Designing a helical binder against an Epilithonimonas aldolase

The target was a protein from Epilithonimonas annotated as an aldolase, and the sequence used may represent only one of its domains. Its site was a mostly helical surface, with a largely nonpolar patch flanked by charged side chains.

Target sequence: MNAKLVADEINYWSVLIYYNNKKNTVISSKTTVISESELSEKEKIIYNKLKDWRADKAREAQLPAYIIFHNTHLMSIARHKPCTLDDLENVNGIEKRKVEKFGIEILEVLENA

Starting binder, a 92-residue miniprotein: NEFLDLLKEILNFFKFIYNNLIEKLSEKGLEKLLNAVRNKILYFYYKYEEIKSSFSKKEKKIYKDLFSELVDIYFDILEFYKKRRRKRKANQ

The binder's second and third helices faced the target's L63, P64, Y66 and I67, with the third also reaching E60, A61, E95, R97 and K101. All structures and binding outcomes were computed, and none was measured. Each trial was made on the working design, the best so far, and compared with it.

1. F16->W/N39->Q changed residues in the binder's first and second helices, neither in steady contact with the target. Introducing the pair left predicted affinity about the same. The new side chains found no partner either, although the pose shifted and the binder's R38 settled against the target's Q62. The starting binder remained the working design.

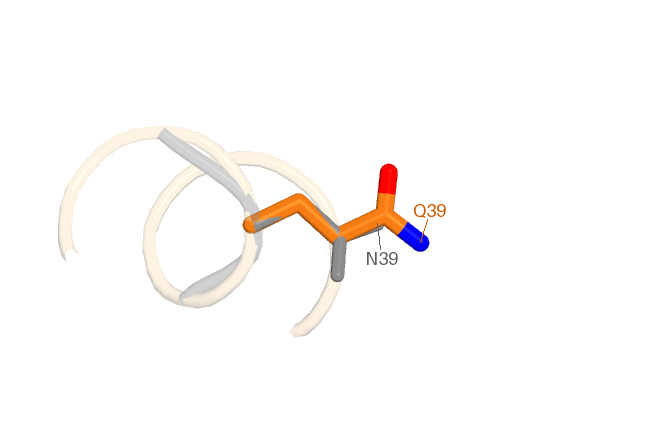
N39->Q, with the old binder overlaid on the new pose and no target residue near enough to draw; close-ups show old side chains in gray, new ones in orange and target residues in blue. Dashes in these pictures mark polar contacts in a single prediction; the text goes by what most predictions agree on, which may be fewer bonds.

2. L33->F enlarged a second-helix residue that had no regular target partner. The variant was predicted to be neither tighter nor looser, and was set aside. The ring made no lasting contact, so its extra surface probably went unused.

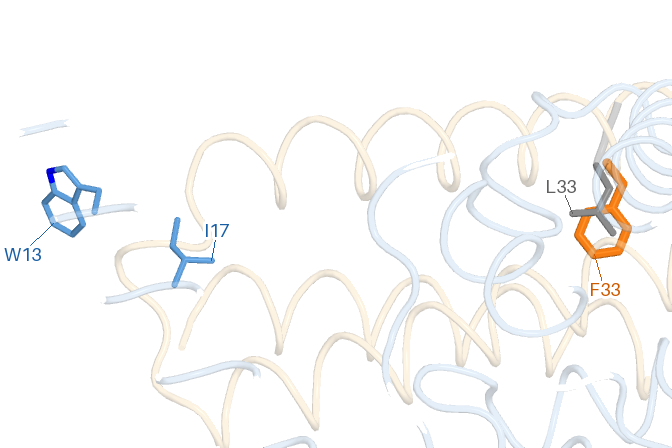
L33->F, with the target's W13 and I17.

3. N39->Q alone lengthened an amide that lay outside the interface. The binder showed parity in computed affinity with the working design, which was retained. Q39 stayed unengaged, and the binder's R38 lost its hydrogen bond to the target's Q62 backbone at no evident cost.

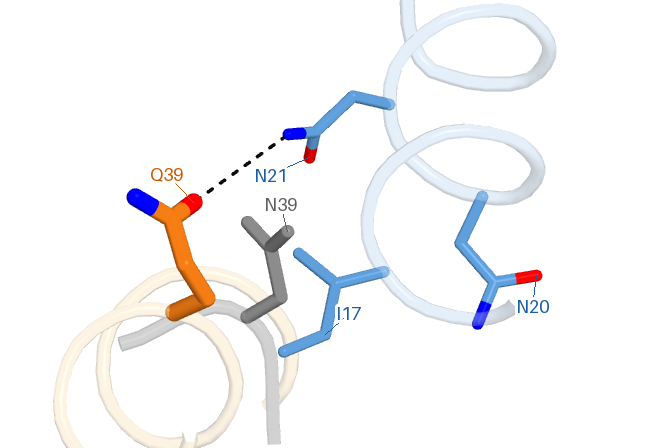
N39->Q, with the target's I17, N20 and N21.

4. L33->I/I41->G altered the noncontacting position 33 and removed a second-helix side chain that rested on the target's I67. Predicted binding was reduced, and the pair was dropped. The complex could not be modelled reliably. Glycine offers no side chain for packing and tends to destabilize helices, making it the likelier cause, but the edits were not separated.

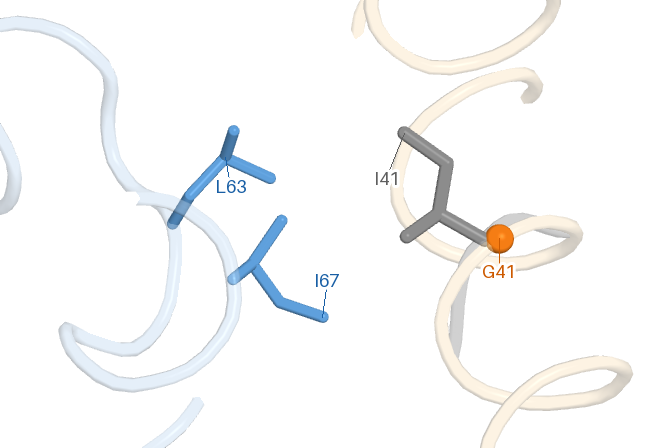
I41->G, with the variant overlaid on the earlier pose beside the target's L63 and I67.

5. L42->V shortened a second-helix residue lying against the target's P64. Predicted affinity stayed about the same, and leucine was kept. Valine still reached P64, suggesting that either aliphatic side chain could serve. In the shifted pose, the binder's R38 lost its hydrogen bond and its F75 left the target's I68.

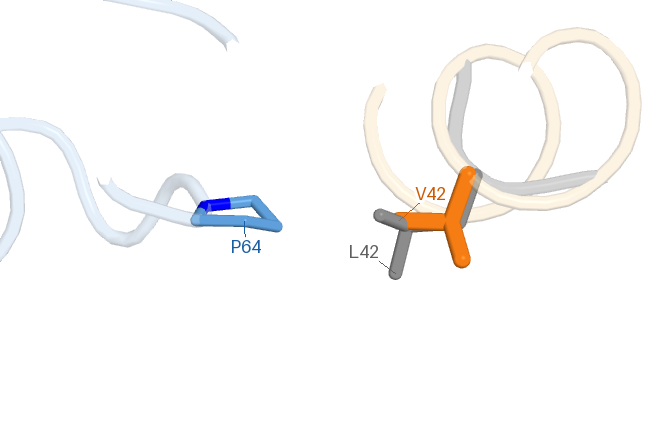
L42->V and the target's P64, with the old binder overlaid on the new pose.

6. F14->L/I41->A changed a first-helix residue away from the interface and trimmed the binder's contact with the target's I67 to a methyl group. The variant was computed to be weaker than the working design and was discarded. Its placement on the target was uncertain. Alanine suits helices, so too little bulk at position 41 could explain both this trial and trial 4, though losing F14 might have disturbed the binder's own fold.

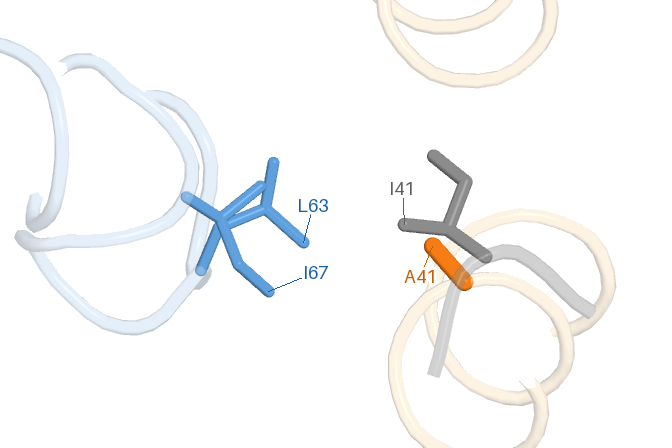
I41->A, with the target's L63 and I67.

7. L33->F/N39->Q combined two earlier edits at second-helix positions without steady target contacts. Introducing them together preserved predicted affinity, and neither was carried forward. Both residues remained unengaged, and the binder's R38 again gave up its hydrogen bond.

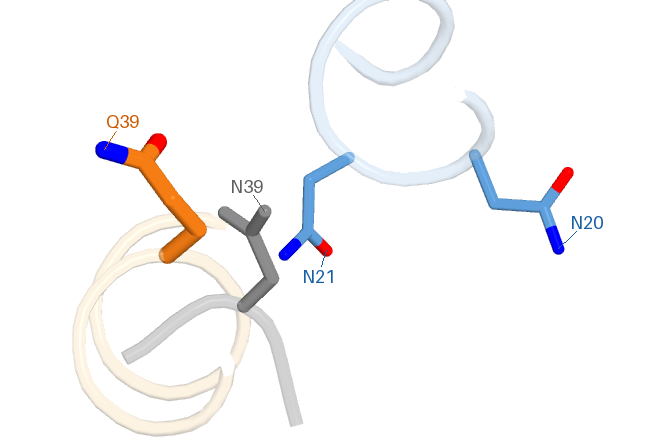
N39->Q, with the target's N20 and N21.

8. R38->Q replaced a second-helix arginine that hydrogen-bonded to the target's Q62 backbone and leaned on its L63. The edit likely made the binder looser, and arginine stayed. No dependable binding arrangement emerged. Since other variants had shed the hydrogen bond harmlessly, arginine's reach or charge may have mattered more than that bond.

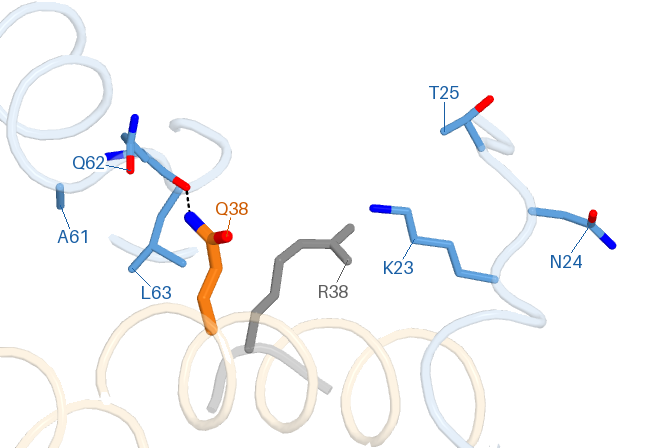
R38->Q, with target residues including A61, Q62 and L63.

9. A36->L added bulk at a second-helix position with no regular target contact. The binder showed essentially unchanged computed affinity, and the edit was not adopted. Leucine also failed to engage the target, so the added nonpolar surface apparently contributed nothing.

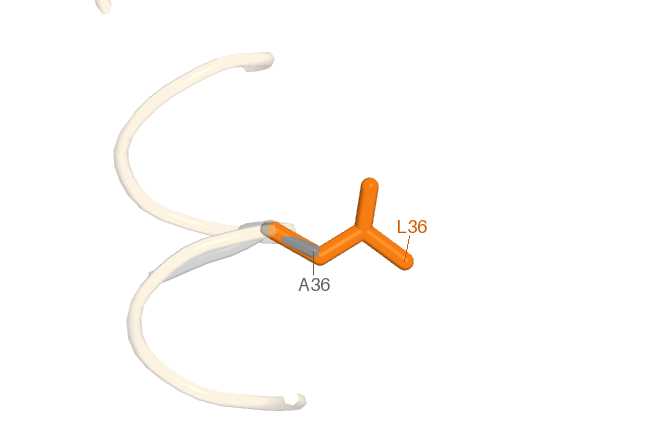
A36->L, with the old binder overlaid on the new pose and no target residue within drawing range.

10. S68->A/V71->L changed two third-helix residues: the serine hydrogen-bonded to the target's E95, and the valine touched its I67. Predicted binding was enhanced, and this became the working design. The binder's A68 now met the target's R97, while L71 kept the I67 contact. The target's L63 gained the binder's I41 as a partner and lost F75, and the binder's R38 traded its hydrogen bond for packing against Q62. Both new residues favor helices more than the old ones, and leucine may have fitted the nonpolar patch better, but neither edit could be credited alone.

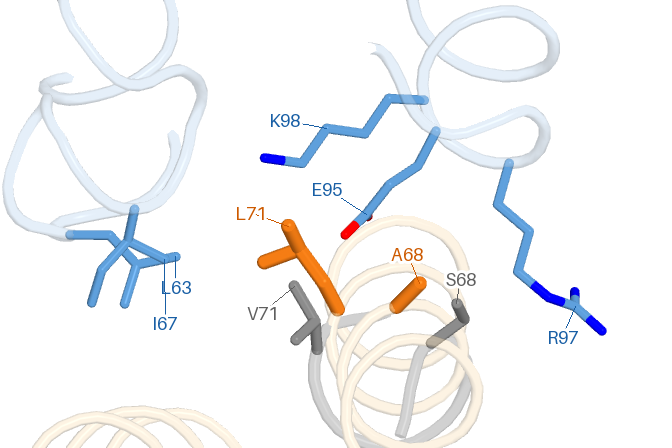
S68->A/V71->L, with the target's L63, I67, E95, R97 and K98.

11. I10->T placed a polar group in the binder's first helix, where isoleucine had no steady target partner. Predicted affinity held level, and the working design stood. Threonine likewise stayed clear of the target, which probably explains the indifference.

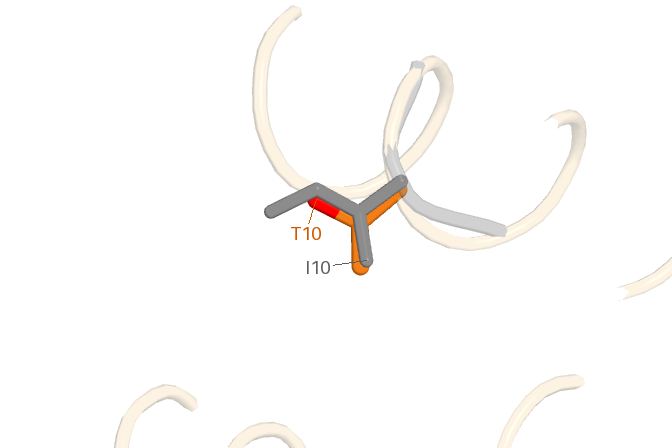
I10->T, with the old binder overlaid on the new pose and no target residue close enough to show.

12. F75->M replaced a third-helix ring that contacted the target's A61, I68, K101 and F102. The variant was modelled as weaker and was rejected. Methionine retained A61 and K101 but missed I68 and F102. A slim, flexible chain presumably filled this hydrophobic recess less well than a broad ring.

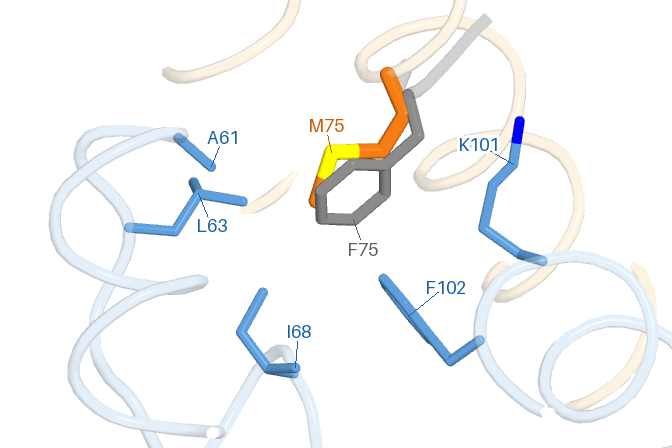
F75->M, with the target's A61, L63, I68, K101 and F102.

13. I41->V removed one carbon from the binder residue that by now touched the target's L63 and I67. Introducing it raised predicted affinity, and it joined the working design. Valine held only L63. As the pose shifted, the binder's R38 left L63 but regained its hydrogen bond to the Q62 backbone, and the binder's K64 met the target's E95. A modest trim may have let the helices seat better while preserving bulk that glycine and alanine lacked.

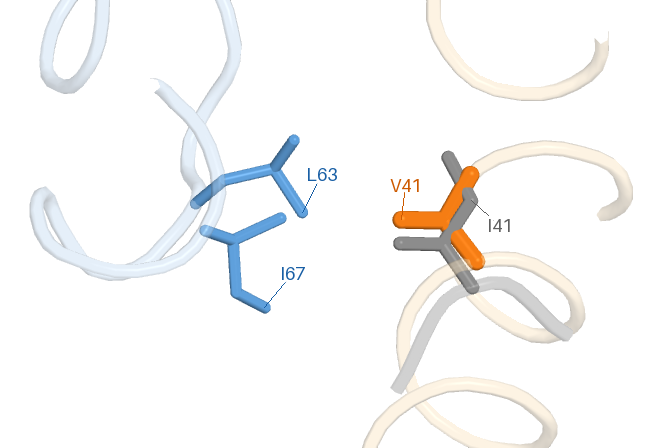
I41->V, with the target's L63 and I67.

14. K82->Q neutralized a third-helix lysine that formed a salt bridge with the target's E60. The variant was predicted to bind neither more tightly nor more loosely, so lysine remained. Glutamine only grazed E60, while the binder's L78 reached E60 and its F75 reached the target's K57. Either these contacts compensated, or the peripheral salt bridge was worth little.

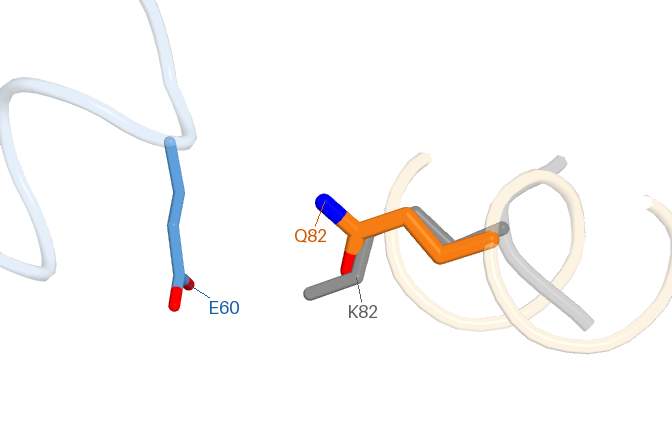
K82->Q, with the target's E60.

15. L78->F enlarged a third-helix residue resting on the target's A61. The binder showed a large loss in computed affinity, and the edit was abandoned. The ring touched both E60 and A61, but the binder's V41 and L42 came off the target's L63, and its R38 exchanged the hydrogen bond for contact with L63. The extra bulk probably levered the second helix out of place.

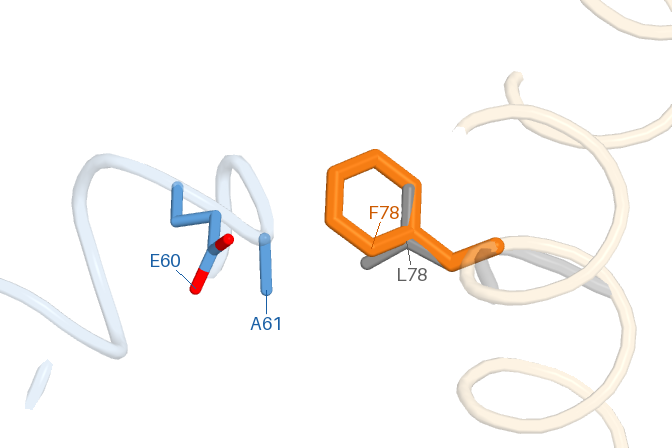
L78->F and the target's E60 and A61, with the old binder overlaid on the new pose.

16. Y45->E put an acid in place of a second-helix ring lying against the target's Y66, I67 and H70. Predicted binding was reduced, and tyrosine was kept. Glutamate touched only Y66, while the binder's Y46 lost its hold on that residue and V41 left the target's L63. A charged side chain was presumably a poor cover for this largely nonpolar surface.

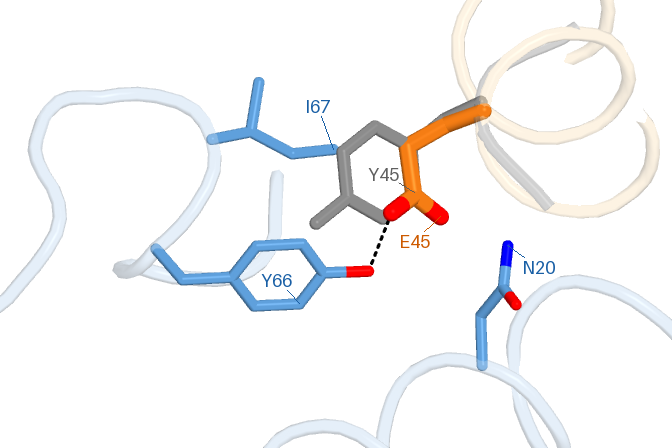
Y45->E and the target's N20, Y66 and I67, with the old binder overlaid on the new pose.

17. Y46->N/K58->R replaced a second-helix tyrosine that both contacted and hydrogen-bonded to the target's Y66, along with a noncontacting third-helix lysine. Predicted affinity fell sharply, and neither edit was retained. The binder's N46 scarcely reached Y66, and R58 found no partner. Its V41 and L42 also left the target's L63, and its F67 left the target's I67. Loss of the aromatic anchor was the more plausible cause, though it was not tested alone.

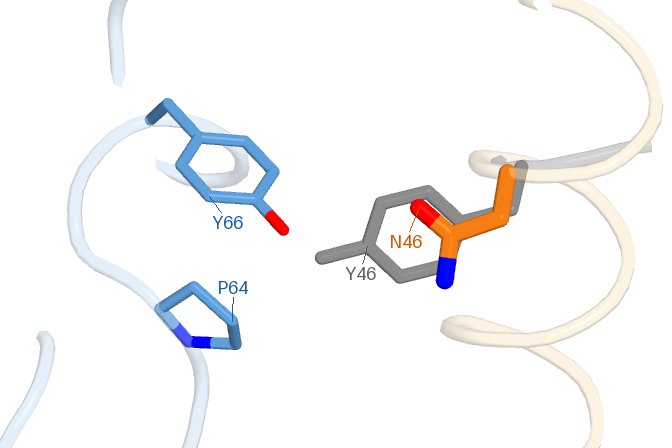
Y46->N, with the target's P64 and Y66.

18. E69->D shortened a third-helix acid that lay along the target's R97 and formed a salt bridge with it. The variant was computed to be weaker, so glutamate stayed. Aspartate kept the salt bridge but not the packing. The binder's D65 gained a backbone hydrogen bond to R97, while its V41 and K64 lost the target's L63 and E95, respectively. Charge alone was apparently insufficient without glutamate's reach.

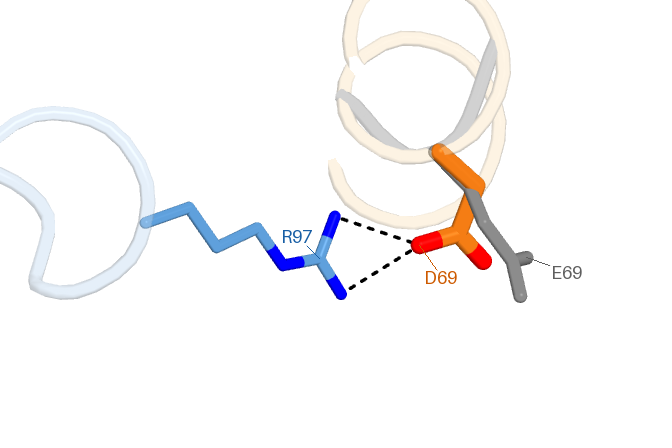
E69->D and the target's R97, with the old binder overlaid on the new pose.

19. D72->V removed a third-helix acid that formed salt bridges with the target's R97 and K101 and also rested against K101. Introducing it greatly raised predicted affinity, and it entered the working design. Valine nestled against the target's R97, K98 and K101. The binder's D76 picked up a salt bridge to R97 as E69 lost its own, while A68 moved from R97 to K98 and F75 from K101 to K57. Arginine and lysine have long hydrocarbon stems, and valine probably covered these without the cost of stripping water from a carboxylate.

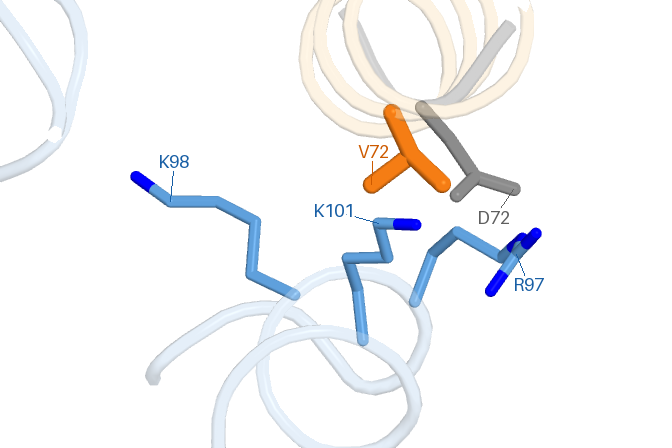
D72->V, with the target's R97, K98 and K101.

The best design overall carried I41->V/S68->A/V71->L/D72->V. It was predicted to bind far better than the starting binder, with a confidently modelled interface.

Final sequence: NEFLDLLKEILNFFKFIYNNLIEKLSEKGLEKLLNAVRNKVLYFYYKYEEIKSSFSKKEKKIYKDLFAELLVIYFDILEFYKKRRRKRKANQ

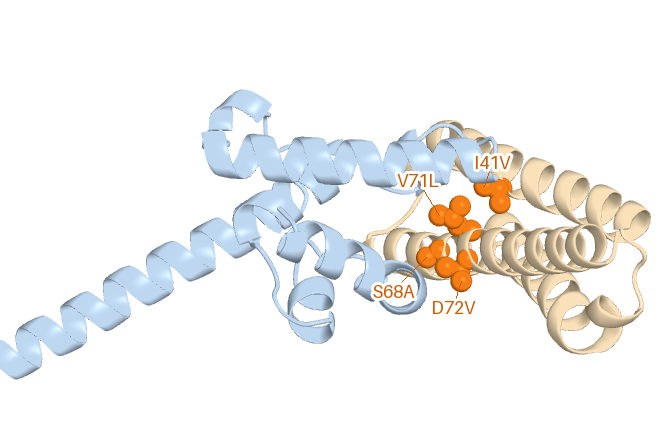
The whole final complex, with the target in pale blue, the binder in pale orange and side chains that differ from the start as orange spheres.

For this target, the predictions favored a closely fitted nonpolar interface with charges at its rim. On the binder's second helix, that meant a long, basic residue at 38 near the target's Q62, valine at 41 and leucine or valine at 42 by its L63 and P64, and tyrosines at 45 and 46 against its Y66. On the third helix, it meant alanine at 68 paired with leucine at 71, an aromatic ring at 75 reaching the target's I68 and F102, and leucine at 78 over its A61. The binder's F67 and Y74 also contacted the target but were never varied.

At the target's basic cluster of R97, K98 and K101, the predictions favored valine at binder position 72, with the acids E69, D76 and E79 around it. They disfavored a bulky ring at 78, methionine at 75, aspartate at 69, glutamine at 38 and glutamate at 45, and, less certainly, a short polar residue at 46 or a very small one at 41. The salt bridge at 82 appeared dispensable, and edits confined to positions outside the interface brought no predicted gain.